# Varying a minibinder against a Pseudomonas DUF3509 protein

The target was a DUF3509 domain-containing protein from Pseudomonas.

Target sequence: MSTPLSLDAAEKLVVRAFVPLGCVTSANPDGKSFGFSVLNAQGEQVFALAEVTSAQYGNPMALKCLIEEARQEVIQKGETLNAWEMPFITDPDALPPPAVN

Starting binder: QKLSKSEYRRFFFENIQIIVKMLKAMGFPASGIIAFIRLNNEGGFEIYENEELRKIRKAVRRIIRIIIRRLRRRRQ

Modelled complex:
């Protein structure tokens, strides 16, 4: 049985899934969910989700599906995203260093 | 009256569109603003730090103070 992804790890995964676009995340006041939004190269918001619950992000497969759906919506709006795959995670706090464009 | 790291992150998230608009008005290019946003979320300023990113970071701190002061005055 794997350990659920932490909120911090999930936020980092979401940000990395939208390279090279801007992505901001924050824990919601409940301390258990987070929101994120995606900004295009011009700084315009092209996607936003106010709440990613712990049930959604704690399961890596559920988070993968959520991210893939969000990426598809961004691509459908005409934006270009880098290729992305859900990383293999055995330690939810052990993520690779951030990528920067 | 300092914001905690989580309060700063939350305020940045809630006001990102205003912050980007103000940064553009100050003359920062959108590409630099987007790069700042990515580093602000992931860390790594020490690796990718440059003069433009430092200026953007300082400008964001000033913008956040301005917005907070305006909100406090409106509540009075």
């Amino acid at each position: 049985m794997s350990t659920p992804l932490s909120l911090d790890a999930a936020e980092k995964l979401v940000v990395r899934a939208f390279v090279p676009l801007g992505c901001v995340t924050s824990a919601n006041p409940d301390g258990k969910s987070f929101g994120f939004s995606v900004l295009n190269a011009q700084g315009e918001q092209v996607f936003a989700l106010a709440e990613v619950t712990s049930a959604q992000y704690g399961n890596p497969m559920a988070l993968k599906c959520l991210i893939e759906e969000a990426r598809q919506e961004v691509i459908q709006k005409g934006e270009t995203l880098n290729a992305w795959e859900m990383p293999f995670i055995t330690d939810p706090d052990a993520l690779p260093p951030p990528a920067v464009n | 009256q300092k914001l905690s790291k989580s309060e700063y992150r939350r305020f940045f998230f809630e006001n990102i569109q205003i912050i980007v608009k103000m940064l553009k008005a100050m003359g920062f290019p959108a590409s630099g603003i987007i790069a700042f946003i990515r580093l602000n979320n992931e860390g790594g300023f020490e690796i990718y730090e440059n003069e433009e990113l430092r200026k953007i970071r300082k400008a964001v701190r000033r913008i956040i103070r301005i917005i907070i002061r305006r909100l406090r005055r409106r509540r009075q």

All structures and binding effects described here were computed, and none was tested experimentally.

## R9Y/R10E/N41R

According to the prediction, R9Y/R10E/N41R made the binder far worse at holding the target than the template (the best design so far, initially the starting binder). The template's Arg9 formed a salt bridge with target Glu11, while its Arg10 and Asn41 hydrogen-bonded to the target's backbone. The variant had no reliable bound structure, and no single replacement could be blamed.

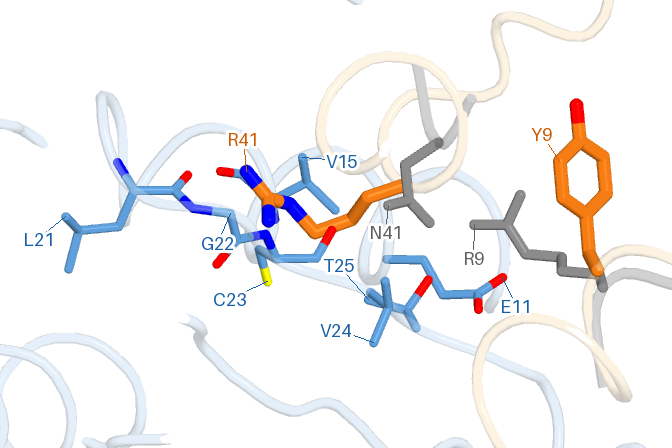
N41R and R9Y overlaid on the template's pose near target Glu11, Val15 and Thr25, with old side chains gray, new ones orange and target residues blue. Here and below, any dashes link polar atoms that lie close in one sampled model; the text follows the consensus of the predictions, so the two can differ.

## F13V/V20I/Y48W

In the F13V/V20I/Y48W variant, predicted binding was much weaker than in the template. On the binder's first helix, Phe13 had covered target Val24, Thr25, Ser26, Gly35 and Phe36, and Val20 had touched target Gly43. Binder Tyr48, in a loop, had no consistent contact. Shrinking the ring was a plausible cause, though the variant could not be placed confidently.

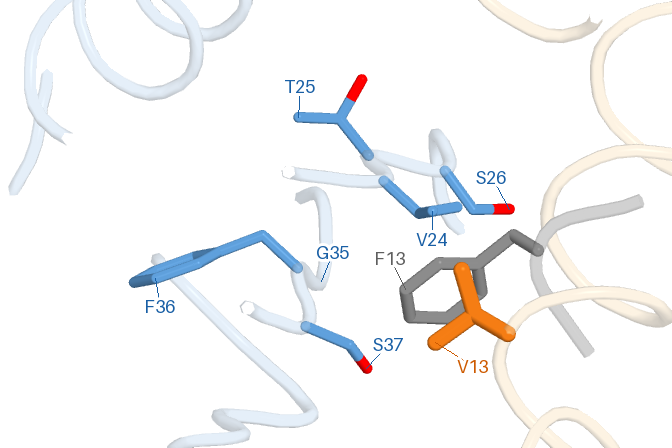
F13V beside target Val24, Thr25, Ser26, Gly35 and Phe36.

## K24A

In the modeled template, K24A seemed highly unfavorable to binding. Binder Lys24, on the first helix, had hydrogen-bonded to the backbone of target Gln42. Alanine's side chain cannot make that bond, and no dependable pose emerged.

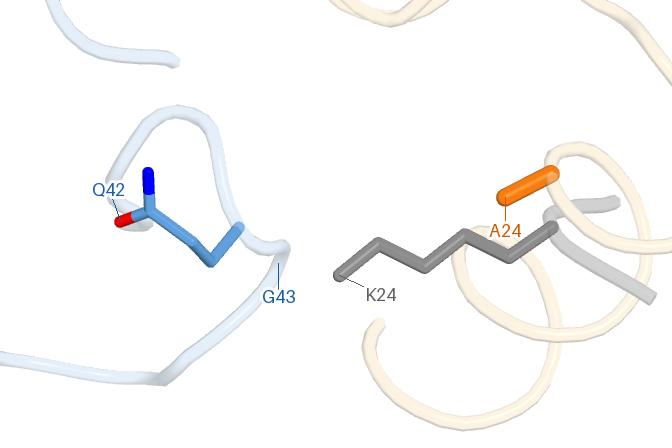
K24A near target Gln42 and Gly43.

## R10F/I37H/E42A

Predicted affinity after R10F/I37H/E42A stood far below the template's. The binder's Arg10 had hydrogen-bonded to target Ala27 and Asn28, its Ile37 had rested against target Gly22, and its Glu42 had paired with target Arg16. Both charges disappeared while a greasy contact turned polar, and the binding mode became uncertain.

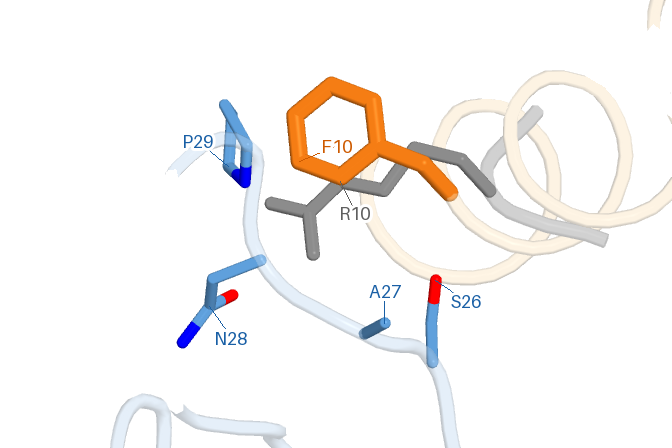
R10F near target Ala27, Asn28 and Pro29.

## R9N/R10S/V20Q

R9N/R10S/V20Q was predicted to leave the binder far worse at gripping the target. Short, neutral side chains replaced the binder arginines that had reached target Glu11, Thr25, Ala27 and Asn28, and a polar one replaced the valine facing target Gly43. Lost reach and charge may explain why no convincing complex formed.

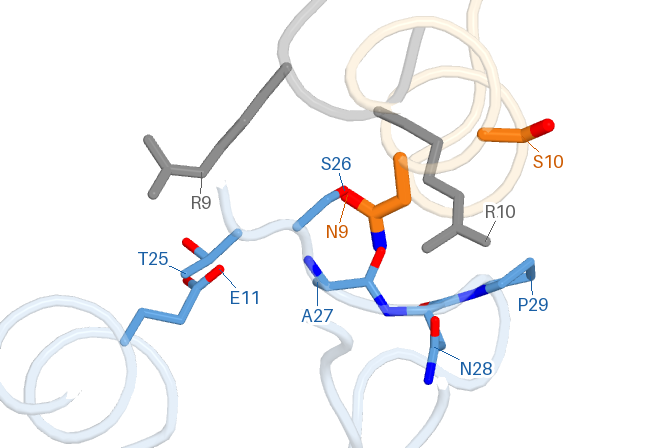
R9N and R10S overlaid on the template's pose near target Glu11, Thr25, Ala27 and Asn28.

## I16A/K24V/R38K

With I16A/K24V/R38K, the modeled association was weaker than the template's. Binder Ala16 still touched target Val24 but lost Leu39, and the binder's new Val24 only grazed target Ala41. On the binder's second helix, Arg38 had hydrogen-bonded to the backbone of target Val15 and Leu21, whereas lysine made no lasting contact.

A pose nevertheless survived without the bond from binder Lys24, so that bond alone could not explain the larger drop with K24A.

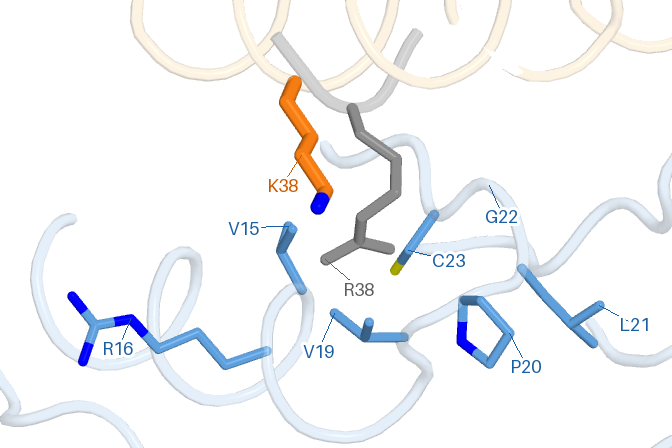
R38K near target Val15, Val19 and Leu21.

## I34F

Placed in the template, I34F appeared inconsequential for predicted binding. The ring, on the binder's second helix, kept isoleucine's contacts with target Gly22 and Ala41 and added Leu21, Leu39 and Asn40. However, binder Val20 lost target Gly43, and binder Arg9 lost its bond to the Thr25 backbone. Gains and losses may have canceled, and isoleucine stayed.

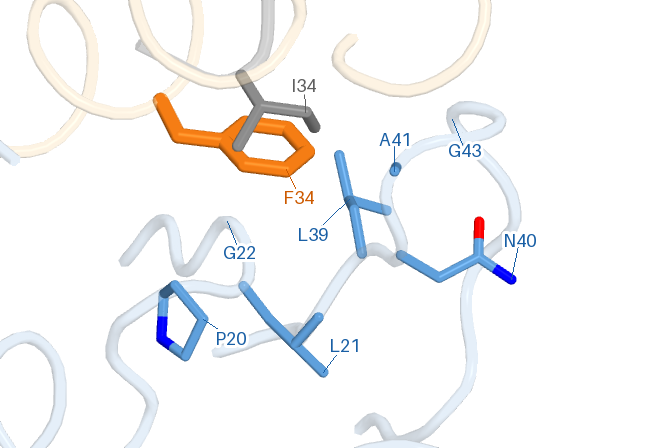
I34F among target Leu21, Gly22, Leu39, Asn40 and Ala41.

## R9A

Computed affinity after R9A fell far below the template's. Alanine could supply neither the salt bridge to target Glu11 nor the hydrogen bonds to Thr25, and the binder had no trustworthy pose. Together with the tyrosine and asparagine variants, this suggested a need for a long, positive side chain.

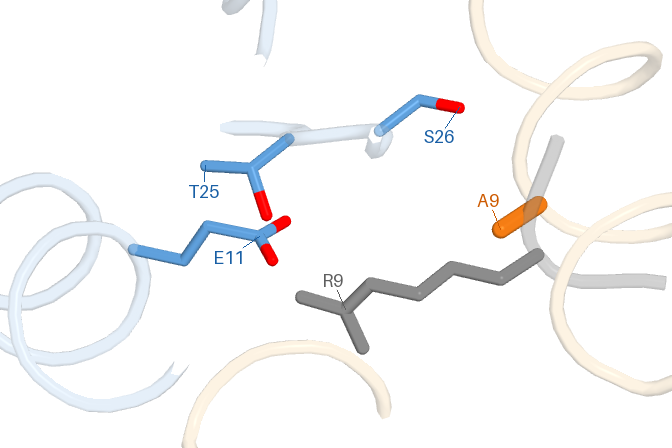
R9A near target Glu11, Thr25 and Ser26.

## N41Q

According to the prediction, N41Q made the binder better at holding the target. On the binder's second helix, Asn41 had touched target Val15 and bonded to the backbone of Cys23 and Thr25. Glutamine gave up Cys23, kept the rest, and gained contact with target Val24 and a hydrogen bond to the Thr25 side chain. Its extra methylene probably let the amide fit this strand better. This variant became the template.

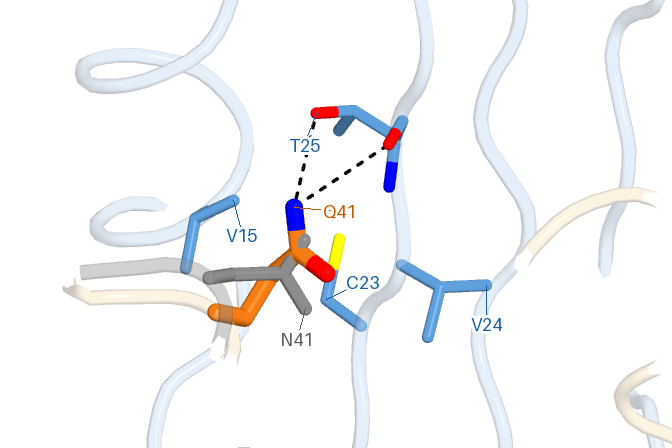
N41Q beside target Val15, Cys23, Val24 and Thr25.

## I16P

In the I16P variant, predicted binding was far weaker than in the new template. Binder Ile16 had lain against target Val24 and Leu39, but proline kept only Leu39, and binder Phe13 lost target Thr25. Proline lacks a backbone amide hydrogen, so it may have distorted the first helix.

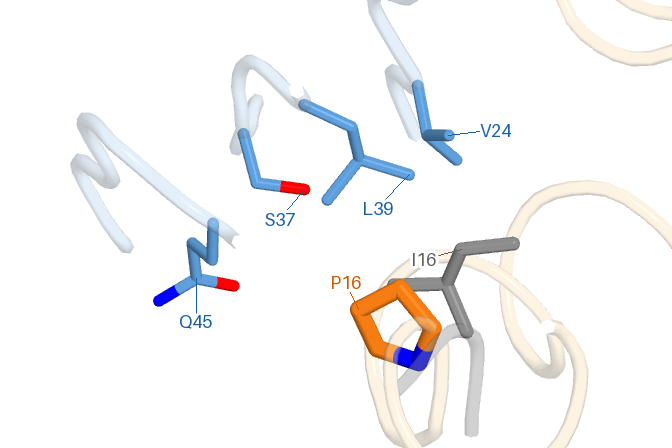
I16P near target Val24 and Leu39.

## F13N/I34L/Q41M

F13N/I34L/Q41M seemed strongly unfavorable to modeled binding. Of the patch that phenylalanine had covered, binder Asn13 reached only target Val24. Binder Leu34 traded target Gly22 for Leu21, while binder Met41 kept the nonpolar contacts but lost the hydrogen bonds to target Thr25. Any of these could have contributed.

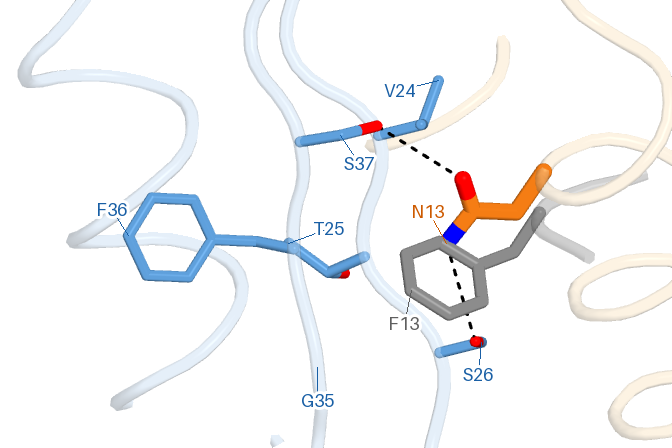
F13N beside target Val24, Thr25, Ser26, Gly35 and Phe36.

## Q17I

Predicted affinity after Q17I stood roughly level with the template's. On the binder's first helix, isoleucine kept the contact with target Gln45 but lost glutamine's hydrogen bond to it. That bond apparently contributed little, perhaps because water serves equally well as a partner. The replacement was not kept.

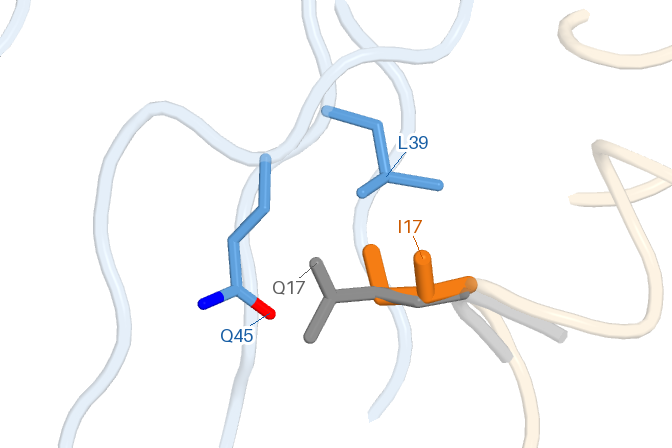
Q17I near target Leu39 and Gln45.

## F13E

F13E was computed to make the binder far worse at holding the target. Glutamate still touched target Val24, Thr25 and Ser26 and even added a hydrogen bond to Ser37, but it lost Gly35 and Phe36. A new polar bond apparently could not make up for a broad, nonpolar ring, consistent with the valine and asparagine variants.

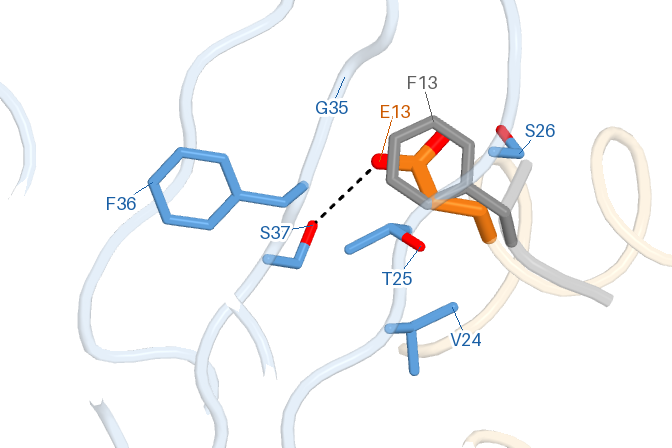
F13E near target Val24, Thr25, Ser26 and Ser37.

## R38L

With R38L, the expected hold on the target was much weaker than the template's. Binder Arg38 had lain along target Val19, Pro20 and Leu21 while bonding to the backbone of Val15 and Leu21. Leucine gave no reliable pose. Since lysine had also failed to keep these contacts, the site probably favored arginine's guanidinium group, which can donate hydrogen bonds in several directions.

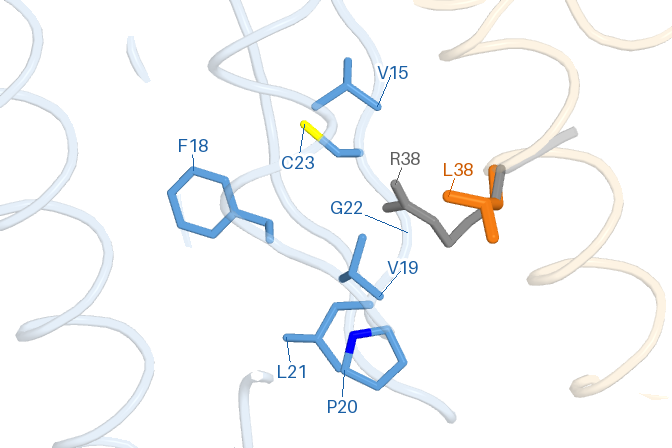
R38L overlaid on the template's pose near target Val15, Val19, Pro20 and Leu21.

## I34G

In the template, I34G appeared very unfavorable to predicted binding. Glycine removed the side chain that had met target Gly22 and Ala41, and the complex could not be modeled with confidence. Because phenylalanine had been tolerated, the likely problem was lost bulk, perhaps compounded by glycine's tendency to loosen helices.

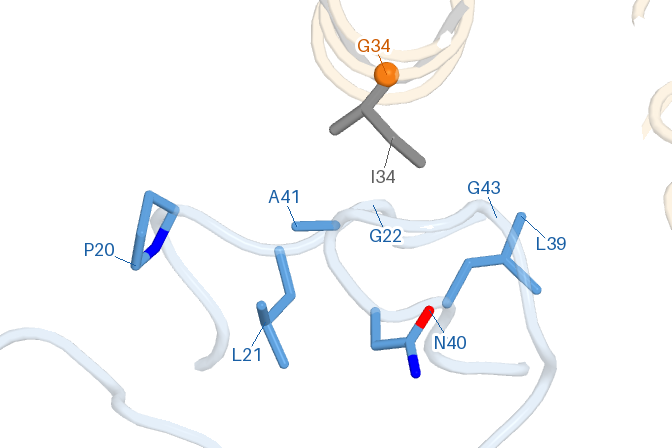
I34G overlaid on the template's pose near target Gly22 and Ala41.

## Y8Q/R9K/Q17N

Predicted affinity after Y8Q/R9K/Q17N stood above the template's. Binder Lys9 kept the salt bridge with target Glu11 but lost the hydrogen bonds to Thr25, suggesting that charge mattered most there. Binder position 8 had no stable contact before or after, and binder Asn17 only brushed target Leu39 and Gln45. These contacts did not explain the gain, and no replacement could be credited alone. All three entered the template.

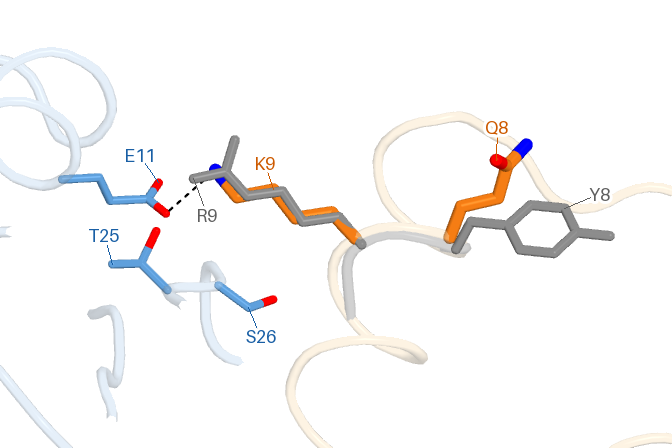
R9K and Y8Q near target Glu11, Thr25 and Ser26.

## I16P in the updated template

According to the prediction, I16P again left the binder far worse at holding the target. Proline lost both target Val24 and Leu39 and only skimmed Ser37 and Gln45, while binder Phe13 lost target Val24 and Thr25. This knock-on effect again pointed to a disturbed helix, and isoleucine stayed.

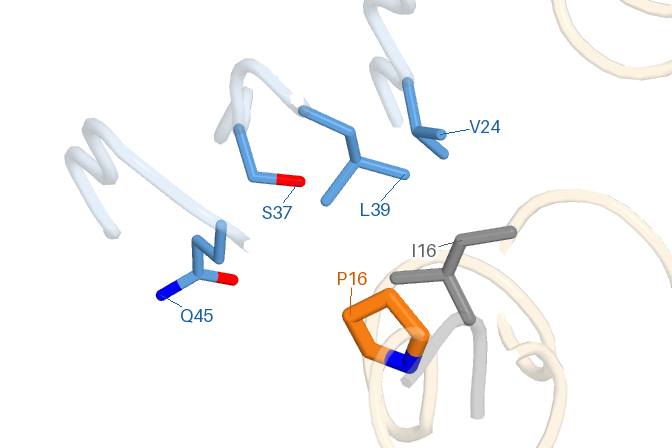
I16P near target Val24, Ser37, Leu39 and Gln45.

## What the predictions favored

The best design carried Y8Q/R9K/Q17N/N41Q and was predicted to bind better than the starting binder, with a confidently modeled interface.

Final binder: QKLSKSEQKRFFFENINIIVKMLKAMGFPASGIIAFIRLNQEGGFEIYENEELRKIRKAVRRIIRIIIRRLRRRRQ

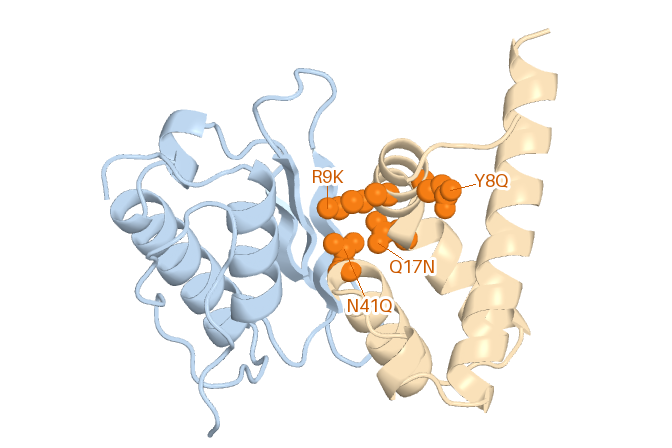
The final complex, with the target pale blue, the binder pale orange and side chains that differ from the start as orange spheres.

On the binder's first helix, the predictions favored a long, positive side chain at position 9 facing target Glu11, and phenylalanine at 13 across the strands carrying target Val24 and Phe36. They also favored isoleucine at 16 against target Val24 and Leu39, and lysine over alanine at 24, by target Gln42. Binder position 17 was permissive.

On the second helix, they favored hydrophobic bulk at 34 over target Gly22 and Ala41, arginine at 38 for the backbone of target Val15 and Leu21, and glutamine at 41 for target Val24 and Thr25. The binder's Arg10, Val20, Ile37 and Glu42 also made contact, but were changed only in combinations, so their individual worth remained unclear.

The binder changes to avoid, by these predictions, were a neutral residue at 9, a small or polar one at 13, proline at 16, alanine at 24, glycine at 34 and the loss of arginine at 38.